Designing a nanobody against an HxlR family regulator

An arginine on one strand of the target sets a positive charge right beside a stretch of hydrophobic side chains. The target is an HxlR family transcriptional regulator from Sphingobacterium sp. Ag1, and the binder is a nanobody (VHH). Every structure and every effect on binding here is a model's prediction, plausible at best and never measured.

Target sequence: MVSDFLFVLNGKWKLPILISLRFENKRFSEISKSIPGITERMLSKELRFLELNNLIKRTIYGNYPVRIEYEITEHGKTLDLVLLELKKWAQKHGEILFDSDC

Starting nanobody: QVKLQESGGGLVQPGESLTLSCAVSVRSESILFMGWYRQAPGKQREMVASIDDRGTTNYLDSVKGRFTVSRDNTKNTVKLQMNSLKPEDTAIYYCNALIMLGGDEEEYWGQGTQVTVSS

A model of the two together, with the target as the first chain:
């Protein structure tokens, strides 16, 4: 079961992408700018992986202006509590490391 | 510089066929969406057919079954096969592409090609 989670959310980009979408970033460029260090190639790859795993959906609007938007699916939203607890843990971990330097 | 170049327009009789082609000056992996739009005199521009980077197509209802959009990623072209043409298909046809460059997605338009179906 843990290995299934690691398969779906592996690497350093998938969780930041899901978090970005929860903060109302919908366009590729918005998501890319919200995640320091991610490249266009990597973001494209990760978005497709998340889509294939039914964690996000991609919608194309053919009206003026033409645009592509991403959003979290209902299945993807079931990760909300996990993402919240991970954020809390990561913040606490960083505080411990900086305090040990003092 | 992104350039879109349409070709294949012309004057035809009702029931005949034309193939429109649009060449794009960037790598196909940068192209997220390509579409054919048309504008008849006195009318608003409307989407006729589209194809995205996953191969999903969409068509205006009045052209379904007559028009087919396809994309050749090795030649960075999109084509619109127009069969069973009718006088109401007379319009300027424009190629559109949504392209990712430098971290931003932007629309690009061609100059248009005239399609005239005589009555």
């Amino acid at each position: 079961m843990v290995s299934d989670f690691l398969f779906v959310l592996n690497g350093k980009w998938k969780l930041p992408i899901l978090i970005s979408l929860r903060f109302e970033n919908k366009r590729f460029s918005e998501i890319s700018k919200s995640i320091p260090g991610i490249t266009e190639r990597m973001l494209s790859k990760e978005l497709r992986f998340l889509e294939l795993n039914n964690l996000i959906k991609r919608t194309i609007y053919g009206n003026y202006p033409v645009r592509i938007e991403y959003e979290i699916t209902e299945h993807g939203k079931t990760l909300d509590l996990v993402l919240l607890e991970l954020k809390k843990w990561a913040q606490k971990h960083g505080e411990i490391l900086f305090d040990s330097d003092c | 510089q992104v350039k879109l170049q349409e070709s294949g327009g012309g004057l035809v009789q009702p029931g005949e066929s034309l193939t429109l082609s649009c060449a794009v000056s960037v790598r196909s992996e940068s192209i997220l969406f390509m579409g054919w739009y048309r504008q008849a005199p006195g009318k608003q521009r409307e989407m006729v057919a589209s194809i995205d980077d996953r191969g999903t197509t969409n068509y205006l209802d009045s052209v379904k079954g007559r028009f087919t959009v396809s994309r050749d990623n090795t030649k960075n072209t999109v084509k619109l096969q127009m069969n069973s043409l009718k006088p109401e298909d007379t319009a300027i046809y424009y190629c559109n592409a949504l392209i990712m460059l430098g971290g931003d997605e932007e629309e690009y338009w061609g100059q248009g090609t005239q399609v005239t179906v005589s009555s």

Numbering runs sequentially along each chain, without an antibody scheme. That arginine is the target's Arg58, which forms salt bridges with the binder's Asp52 and Asp53 in CDR2. The hydrophobic stretch, target Ile60, Val66 and Ile68, meets binder Phe33 in CDR1 and Leu98 in CDR3. The rest of CDR3 reaches toward target Arg27, Phe28, Ser29 and Glu40. Each step edits the best design so far and is compared with it.

Step 1. F33D+R54Q+L98S is predicted to bind much more weakly. Binder Phe33 had rested on target Ile60 and Val66, Leu98 on Val66, Arg67 and Ile68, and Arg54 had paired with target Glu51. The variant has no reliable pose. Putting small polar groups against a hydrophobic surface is a likely cause, though the edits cannot be separated. The starting design stays.

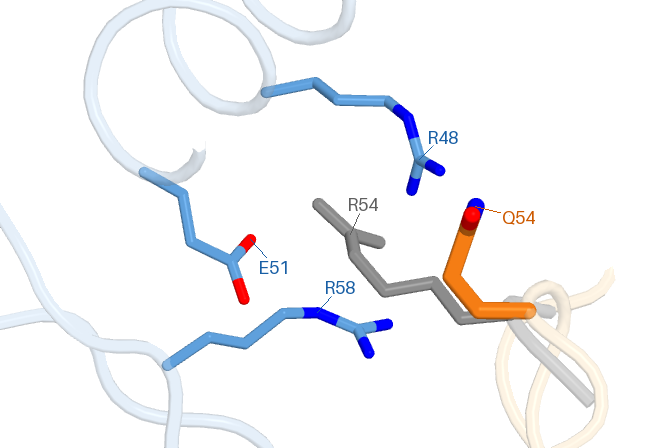
R54Q, with the variant laid onto the earlier pose, near target Arg48, Glu51 and Arg58; the old side chain is gray, the new one orange and the target's residues blue. Here and below, any dashes link polar atoms that lie close in one sampled model; the text follows the consensus of the predictions, so the two can differ.

Step 2. With L32K+R54Y+M100F, the modelled interaction gets stronger. In CDR1, Leu32 only grazed the target, whereas Lys32 lies on target Phe28, forms a salt bridge with Glu40 and hydrogen bonds to Ser44. In CDR2, Tyr54 gives up the salt bridge to target Glu51 but still rests on Arg48 and Arg58, now without a like charge. In CDR3, Phe100 keeps the methionine's contacts with target Phe28 and Glu40 and adds Ser29. Any of these could help, and all three edits are carried forward.

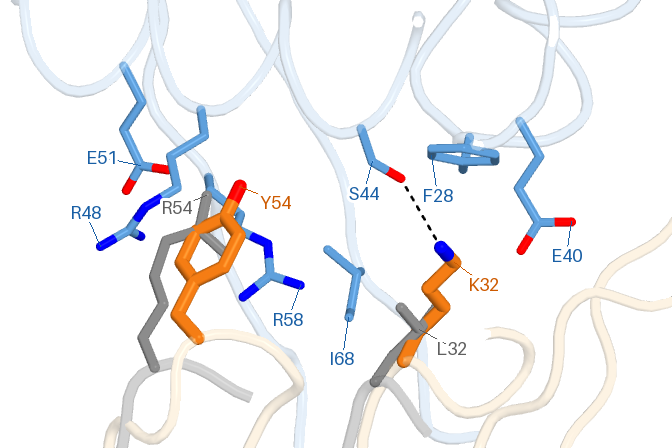
R54Y and L32K, with target Phe28, Glu40, Ser44, Arg48, Glu51 and Arg58.

Step 3. K32L+F100M+E106I is inferior by the score. Restoring binder Leu32 removes the links to target Phe28, Glu40 and Ser44, and Met100 no longer reaches Ser29. CDR3 position 106 has no lasting target contact as either residue. This suggests that Lys32, Phe100 or both contribute at this stage, and both are retained.

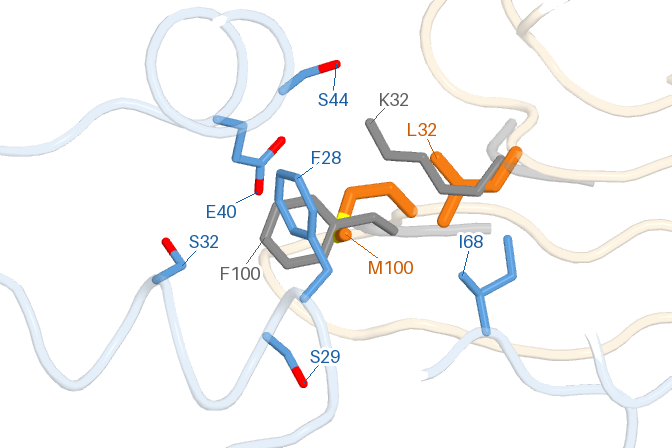
K32L and F100M, with target Phe28, Ser29, Glu40, Ser44 and Ile68.

Step 4. Y54E+F100L+E105D makes the modelled interaction far weaker, and is discarded. Binder Glu105 in CDR3 had formed a salt bridge with target Arg27 and hydrogen bonds to Ser29 and the backbone of Phe28 and Ser29. The shorter aspartate may not reach as far, and positions 54 and 100 both lose their rings. With no dependable pose, these explanations remain guesses.

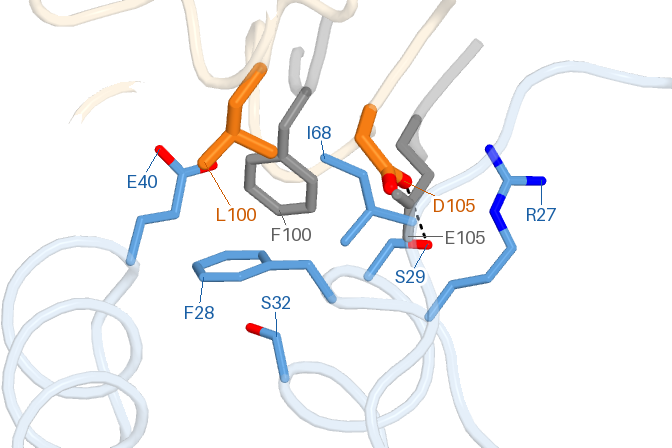
E105D and F100L, with target Arg27, Phe28, Ser29 and Glu40.

Step 5. For F100V+G103L+E105Q, the prediction is much weaker binding. Neutral Gln105 only brushes the target, giving up the glutamate's polar network. Val100 loses target Ser29, and binder Lys32 leaves Phe28. Leu103 in CDR3 does gain contacts with target Ser32 and Glu40, but these apparently cannot offset the losses. None of the edits is kept.

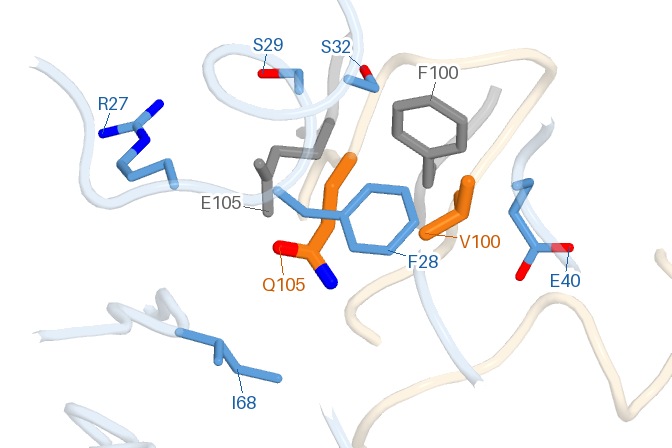
E105Q and F100V, with target Arg27, Phe28, Ser29 and Glu40.

Step 6. Y54L is predicted to bind more weakly. Leucine touches the same target residues as tyrosine, Arg48 and Arg58, so the contacts alone do not explain the drop. A flat ring with a polar tip probably suits these charged neighbours better than a branched aliphatic group. As a lone edit, this is direct evidence for Tyr54, which stays.

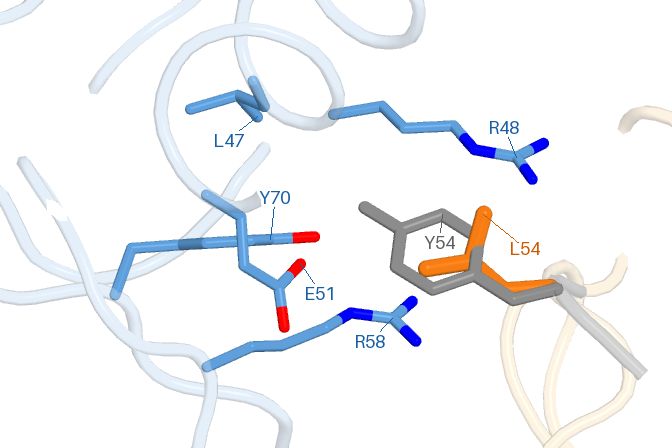
Y54L, with target Arg48, Glu51 and Arg58.

Step 7. E107S leaves the modelled interaction essentially unchanged. In CDR3, Glu107 touched target Pro65 and Val66 and hydrogen bonded to the Val66 backbone. Serine keeps only the packing against Val66, so the other contacts seem to be worth little here. The edit is not adopted.

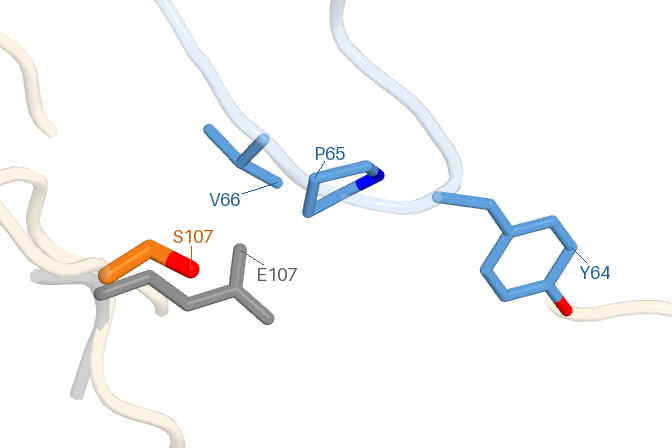
E107S, with target Tyr64, Pro65 and Val66.

Step 8. E29I+F100R+E105W is greatly inferior by the score, and is dropped. The model cannot place it with confidence. Binder Glu29 in CDR1 had hardly touched target Glu40, so the other edits are likelier causes: Arg100 puts a charge where a ring met target Phe28, and Trp105 cannot pair with target Arg27 as an acid does.

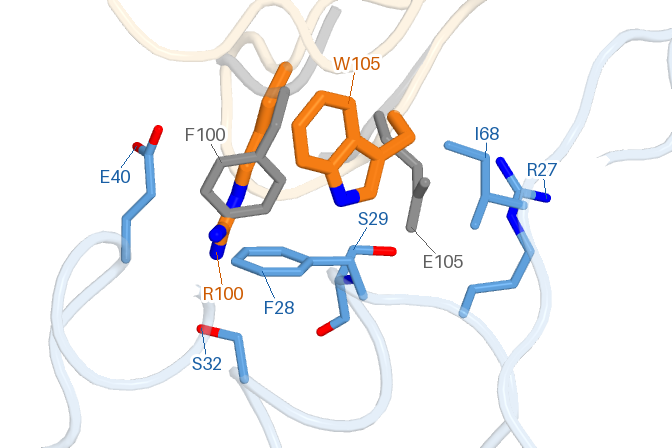
E105W and F100R, with the variant laid onto the earlier pose, near target Arg27, Phe28, Ser29 and Glu40.

Step 9. N58K is predicted to bind about as tightly as the best design so far. This CDR2 position makes no persistent target contact as asparagine or lysine, which probably explains the indifference. Binder Glu107 loses its touch on target Pro65 at no evident cost. Asn58 remains.

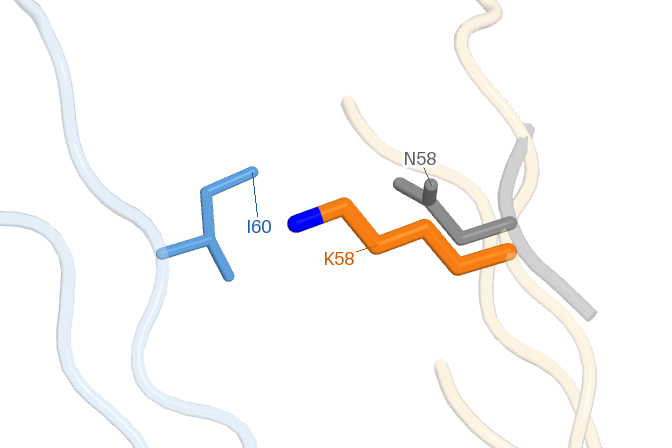
N58K, with target Ile60.

Step 10. D52E+Y54Q+E105W weakens the modelled interaction. The longer Glu52 still touches target Ile60 but loses the salt bridge to Arg58, and Gln54 scarcely reaches that arginine. Trp105 trades the acid's network for packing on target Ile68 and a hydrogen bond to Tyr70, while keeping a backbone bond to Arg27. Binder Lys32 moves from target Glu40 to Ile68 and the like-charged Arg58. A poorer fit around Arg58 is a plausible cause, and the edits are set aside.

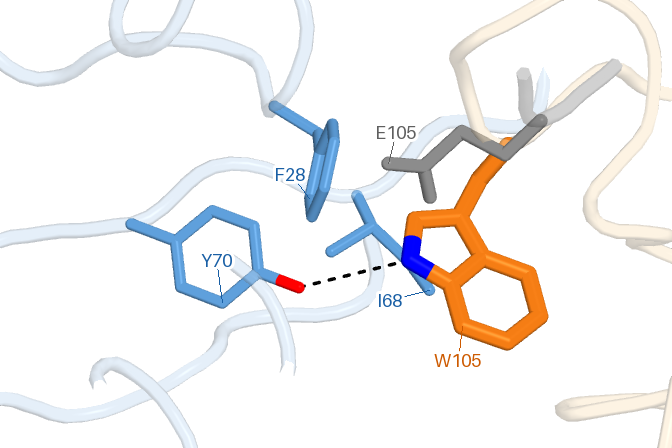
E105W, with the old binder laid onto the new pose, near target Phe28, Ile68 and Tyr70.

Step 11. N96Q+L98A+F100W is predicted to bind far more weakly, and is not kept. No trustworthy pose emerges. In CDR3, Asn96 had only skimmed target Val66. Ala98 removes most of the side chain that covered target Arg67 and Ile68, and Trp100 may be too bulky beside Phe28. As in step 1, a large loss accompanies a smaller residue at position 98, again amid other edits.

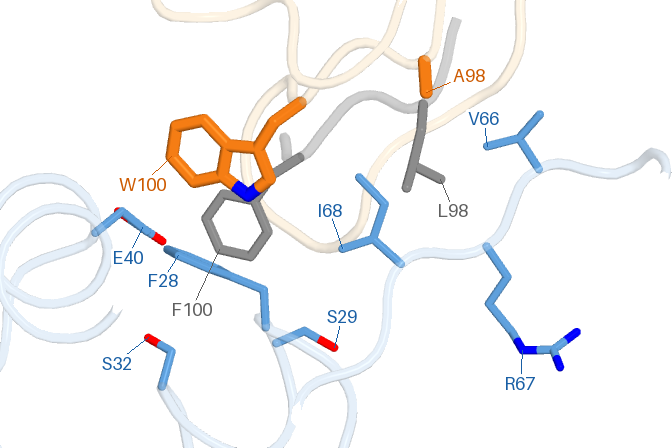
F100W and L98A, with target Phe28, Glu40, Val66, Arg67 and Ile68.

Step 12. F33Y+E105N+E106I is superior by the score. Tyr33 covers target Ile60 and Val66 just as phenylalanine did, and Ile106 makes no lasting contact. Asn105 gives up the glutamate's network, keeping a backbone hydrogen bond to target Arg27 and settling on Ile68. Binder Lys32 leaves target Phe28, Glu40 and Ser44 for Ile68, while Leu98 gains Val66 and Tyr54 gains Glu51. The benefit may come from this closer fit along the strands, and neither Glu105 nor the Lys32 salt bridge proves indispensable. All three edits go forward.

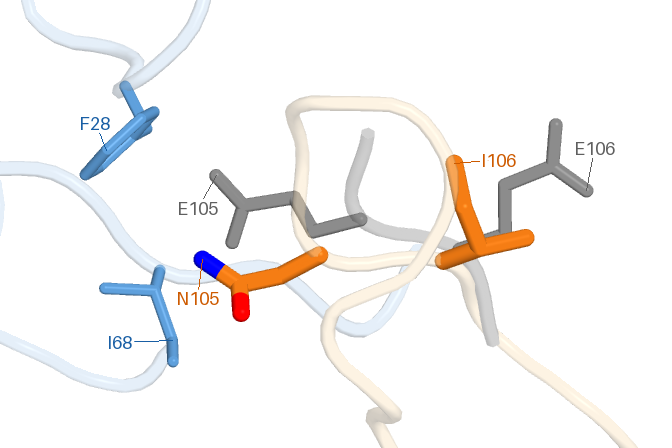
E105N and E106I, with the old binder laid onto the new pose, near target Phe28 and Ile68.

Step 13. With K32R+Y33L+G103L, the modelled interaction gets much weaker. The pose is too uncertain to read. Leu33 removes the ring that lay on target Ile60 and Val66, Arg32 brings a larger charged group toward Ile68, and Leu103 may restrict a loop that glycine left flexible. The culprit is unresolved, and the best design so far stands.

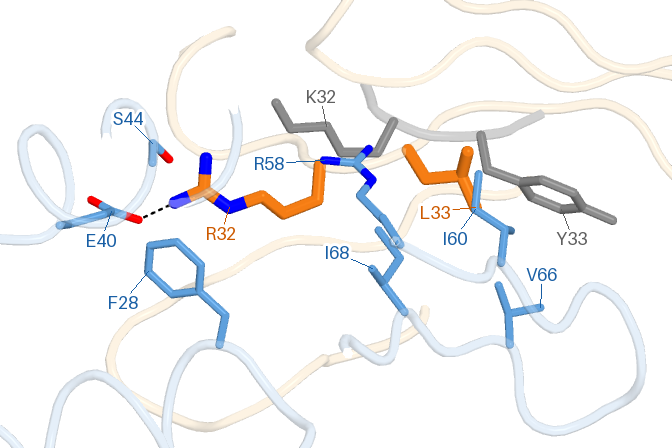
K32R and Y33L, with target Arg58, Ile60, Val66 and Ile68.

Step 14. E107S, now on a different background, is predicted to bind more tightly. Serine again loses the hydrogen bond to the backbone of target Val66 and keeps the packing. This time the binder's framework Trp109 also reaches Val66, perhaps because the smaller side chain leaves room. Compare step 7: the value of an edit depends on the design around it. Ser107 is adopted.

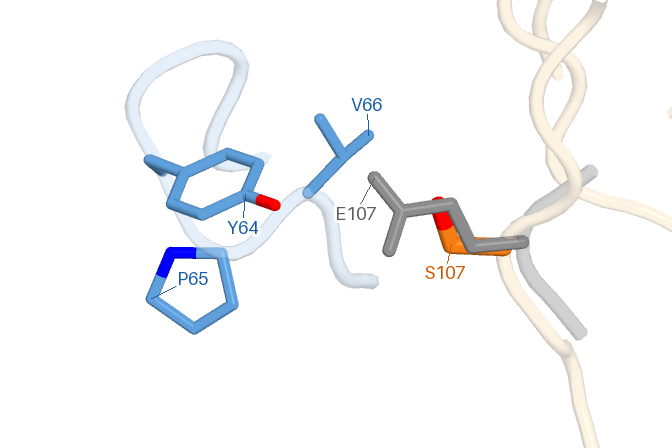
E107S, with target Tyr64, Pro65 and Val66.

Step 15. Y54R+F100M+D104E is inferior by the score. Tyr54 by now hydrogen bonds to target Arg48 and Glu51, whereas arginine regains the Glu51 salt bridge but crowds Arg48 and Arg58 with like charge. Met100 touches the same residues as Phe100. In CDR3, Asp104 has taken over the network that Glu105 once made with target Arg27, Phe28 and Ser29, and the longer Glu104 retains only Ser29. Binder Tyr37 and Asn96 also leave target Val66. Repulsion and the lost network are both reasonable explanations, and the edits are discarded.

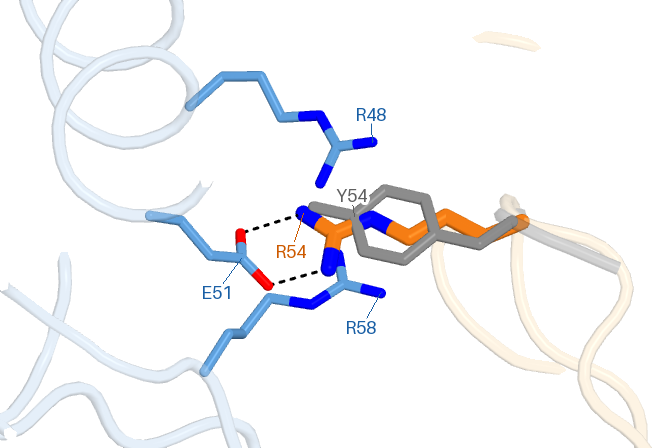
Y54R, with target Arg48, Glu51 and Arg58.

Step 16. D52N+Y54F+F100L is predicted to bind much more weakly, and is dropped. It yields no credible pose. Asn52 lacks the charge that paired with target Arg58, Phe54 lacks the hydroxyl for bonding to Arg48 and Glu51, and Leu100 removes the ring beside Phe28. These conservative-looking edits each remove a specific feature, but their separate costs are unknown.

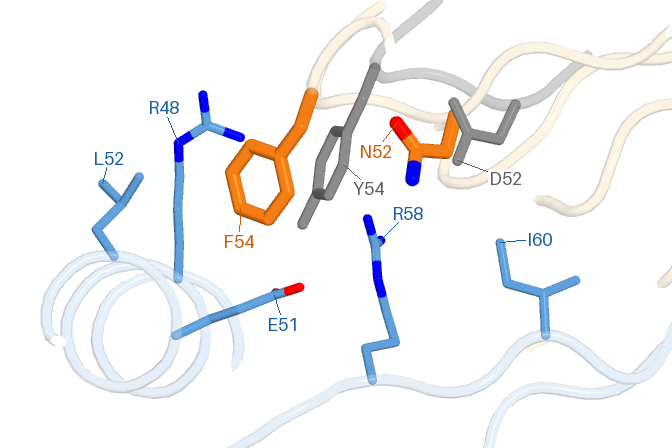
Y54F and D52N, with target Arg48, Glu51, Arg58 and Ile60.

The best design overall is the one from step 14, carrying L32K+F33Y+R54Y+M100F+E105N+E106I+E107S. It is predicted to bind far more tightly than the start, and its modelled interface is moderately confident.

Final nanobody: QVKLQESGGGLVQPGESLTLSCAVSVRSESIKYMGWYRQAPGKQREMVASIDDYGTTNYLDSVKGRFTVSRDNTKNTVKLQMNSLKPEDTAIYYCNALIFLGGDNISYWGQGTQVTVSS

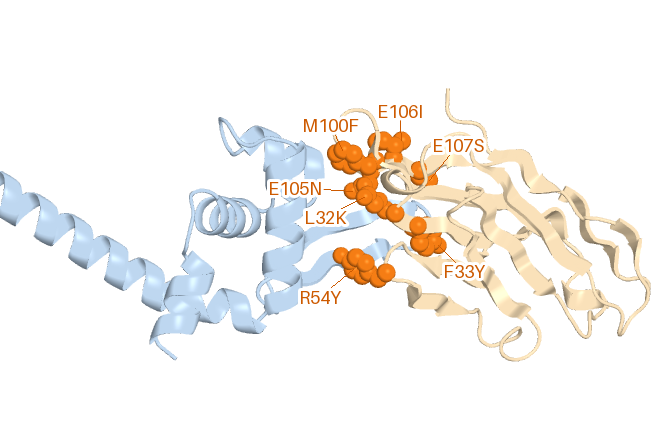
The whole final complex, with the target pale blue, the binder pale orange and the side chains that differ from the start as orange spheres.

The predictions favor a binder that meets target Arg58 with short acids, Asp52 and Asp53, and places Tyr54 among target Arg48, Glu51 and Arg58, where it can both pack and hydrogen bond. They favor broad cover of target Ile60, Val66 and Ile68, with an aromatic ring at binder position 33 and leucine at 98, supported by Lys32, Asn105 and framework Tyr37 and Trp109. At target Arg27, Phe28 and Ser29, they favor a well-placed acid, finally Asp104, with Phe100 alongside on Phe28 and Glu40. A small serine at binder position 107 helps in the final setting, while binder positions 58 and 106 make no steady contact.

The changes to avoid are shrinking binder residue 33 or 98, lengthening or neutralizing Asp52, lengthening Asp104, enlarging Gly103, and replacing Tyr54 or Phe100. Among these, only leucine at 54 is tested alone, so the other cautions are inferences from combined edits.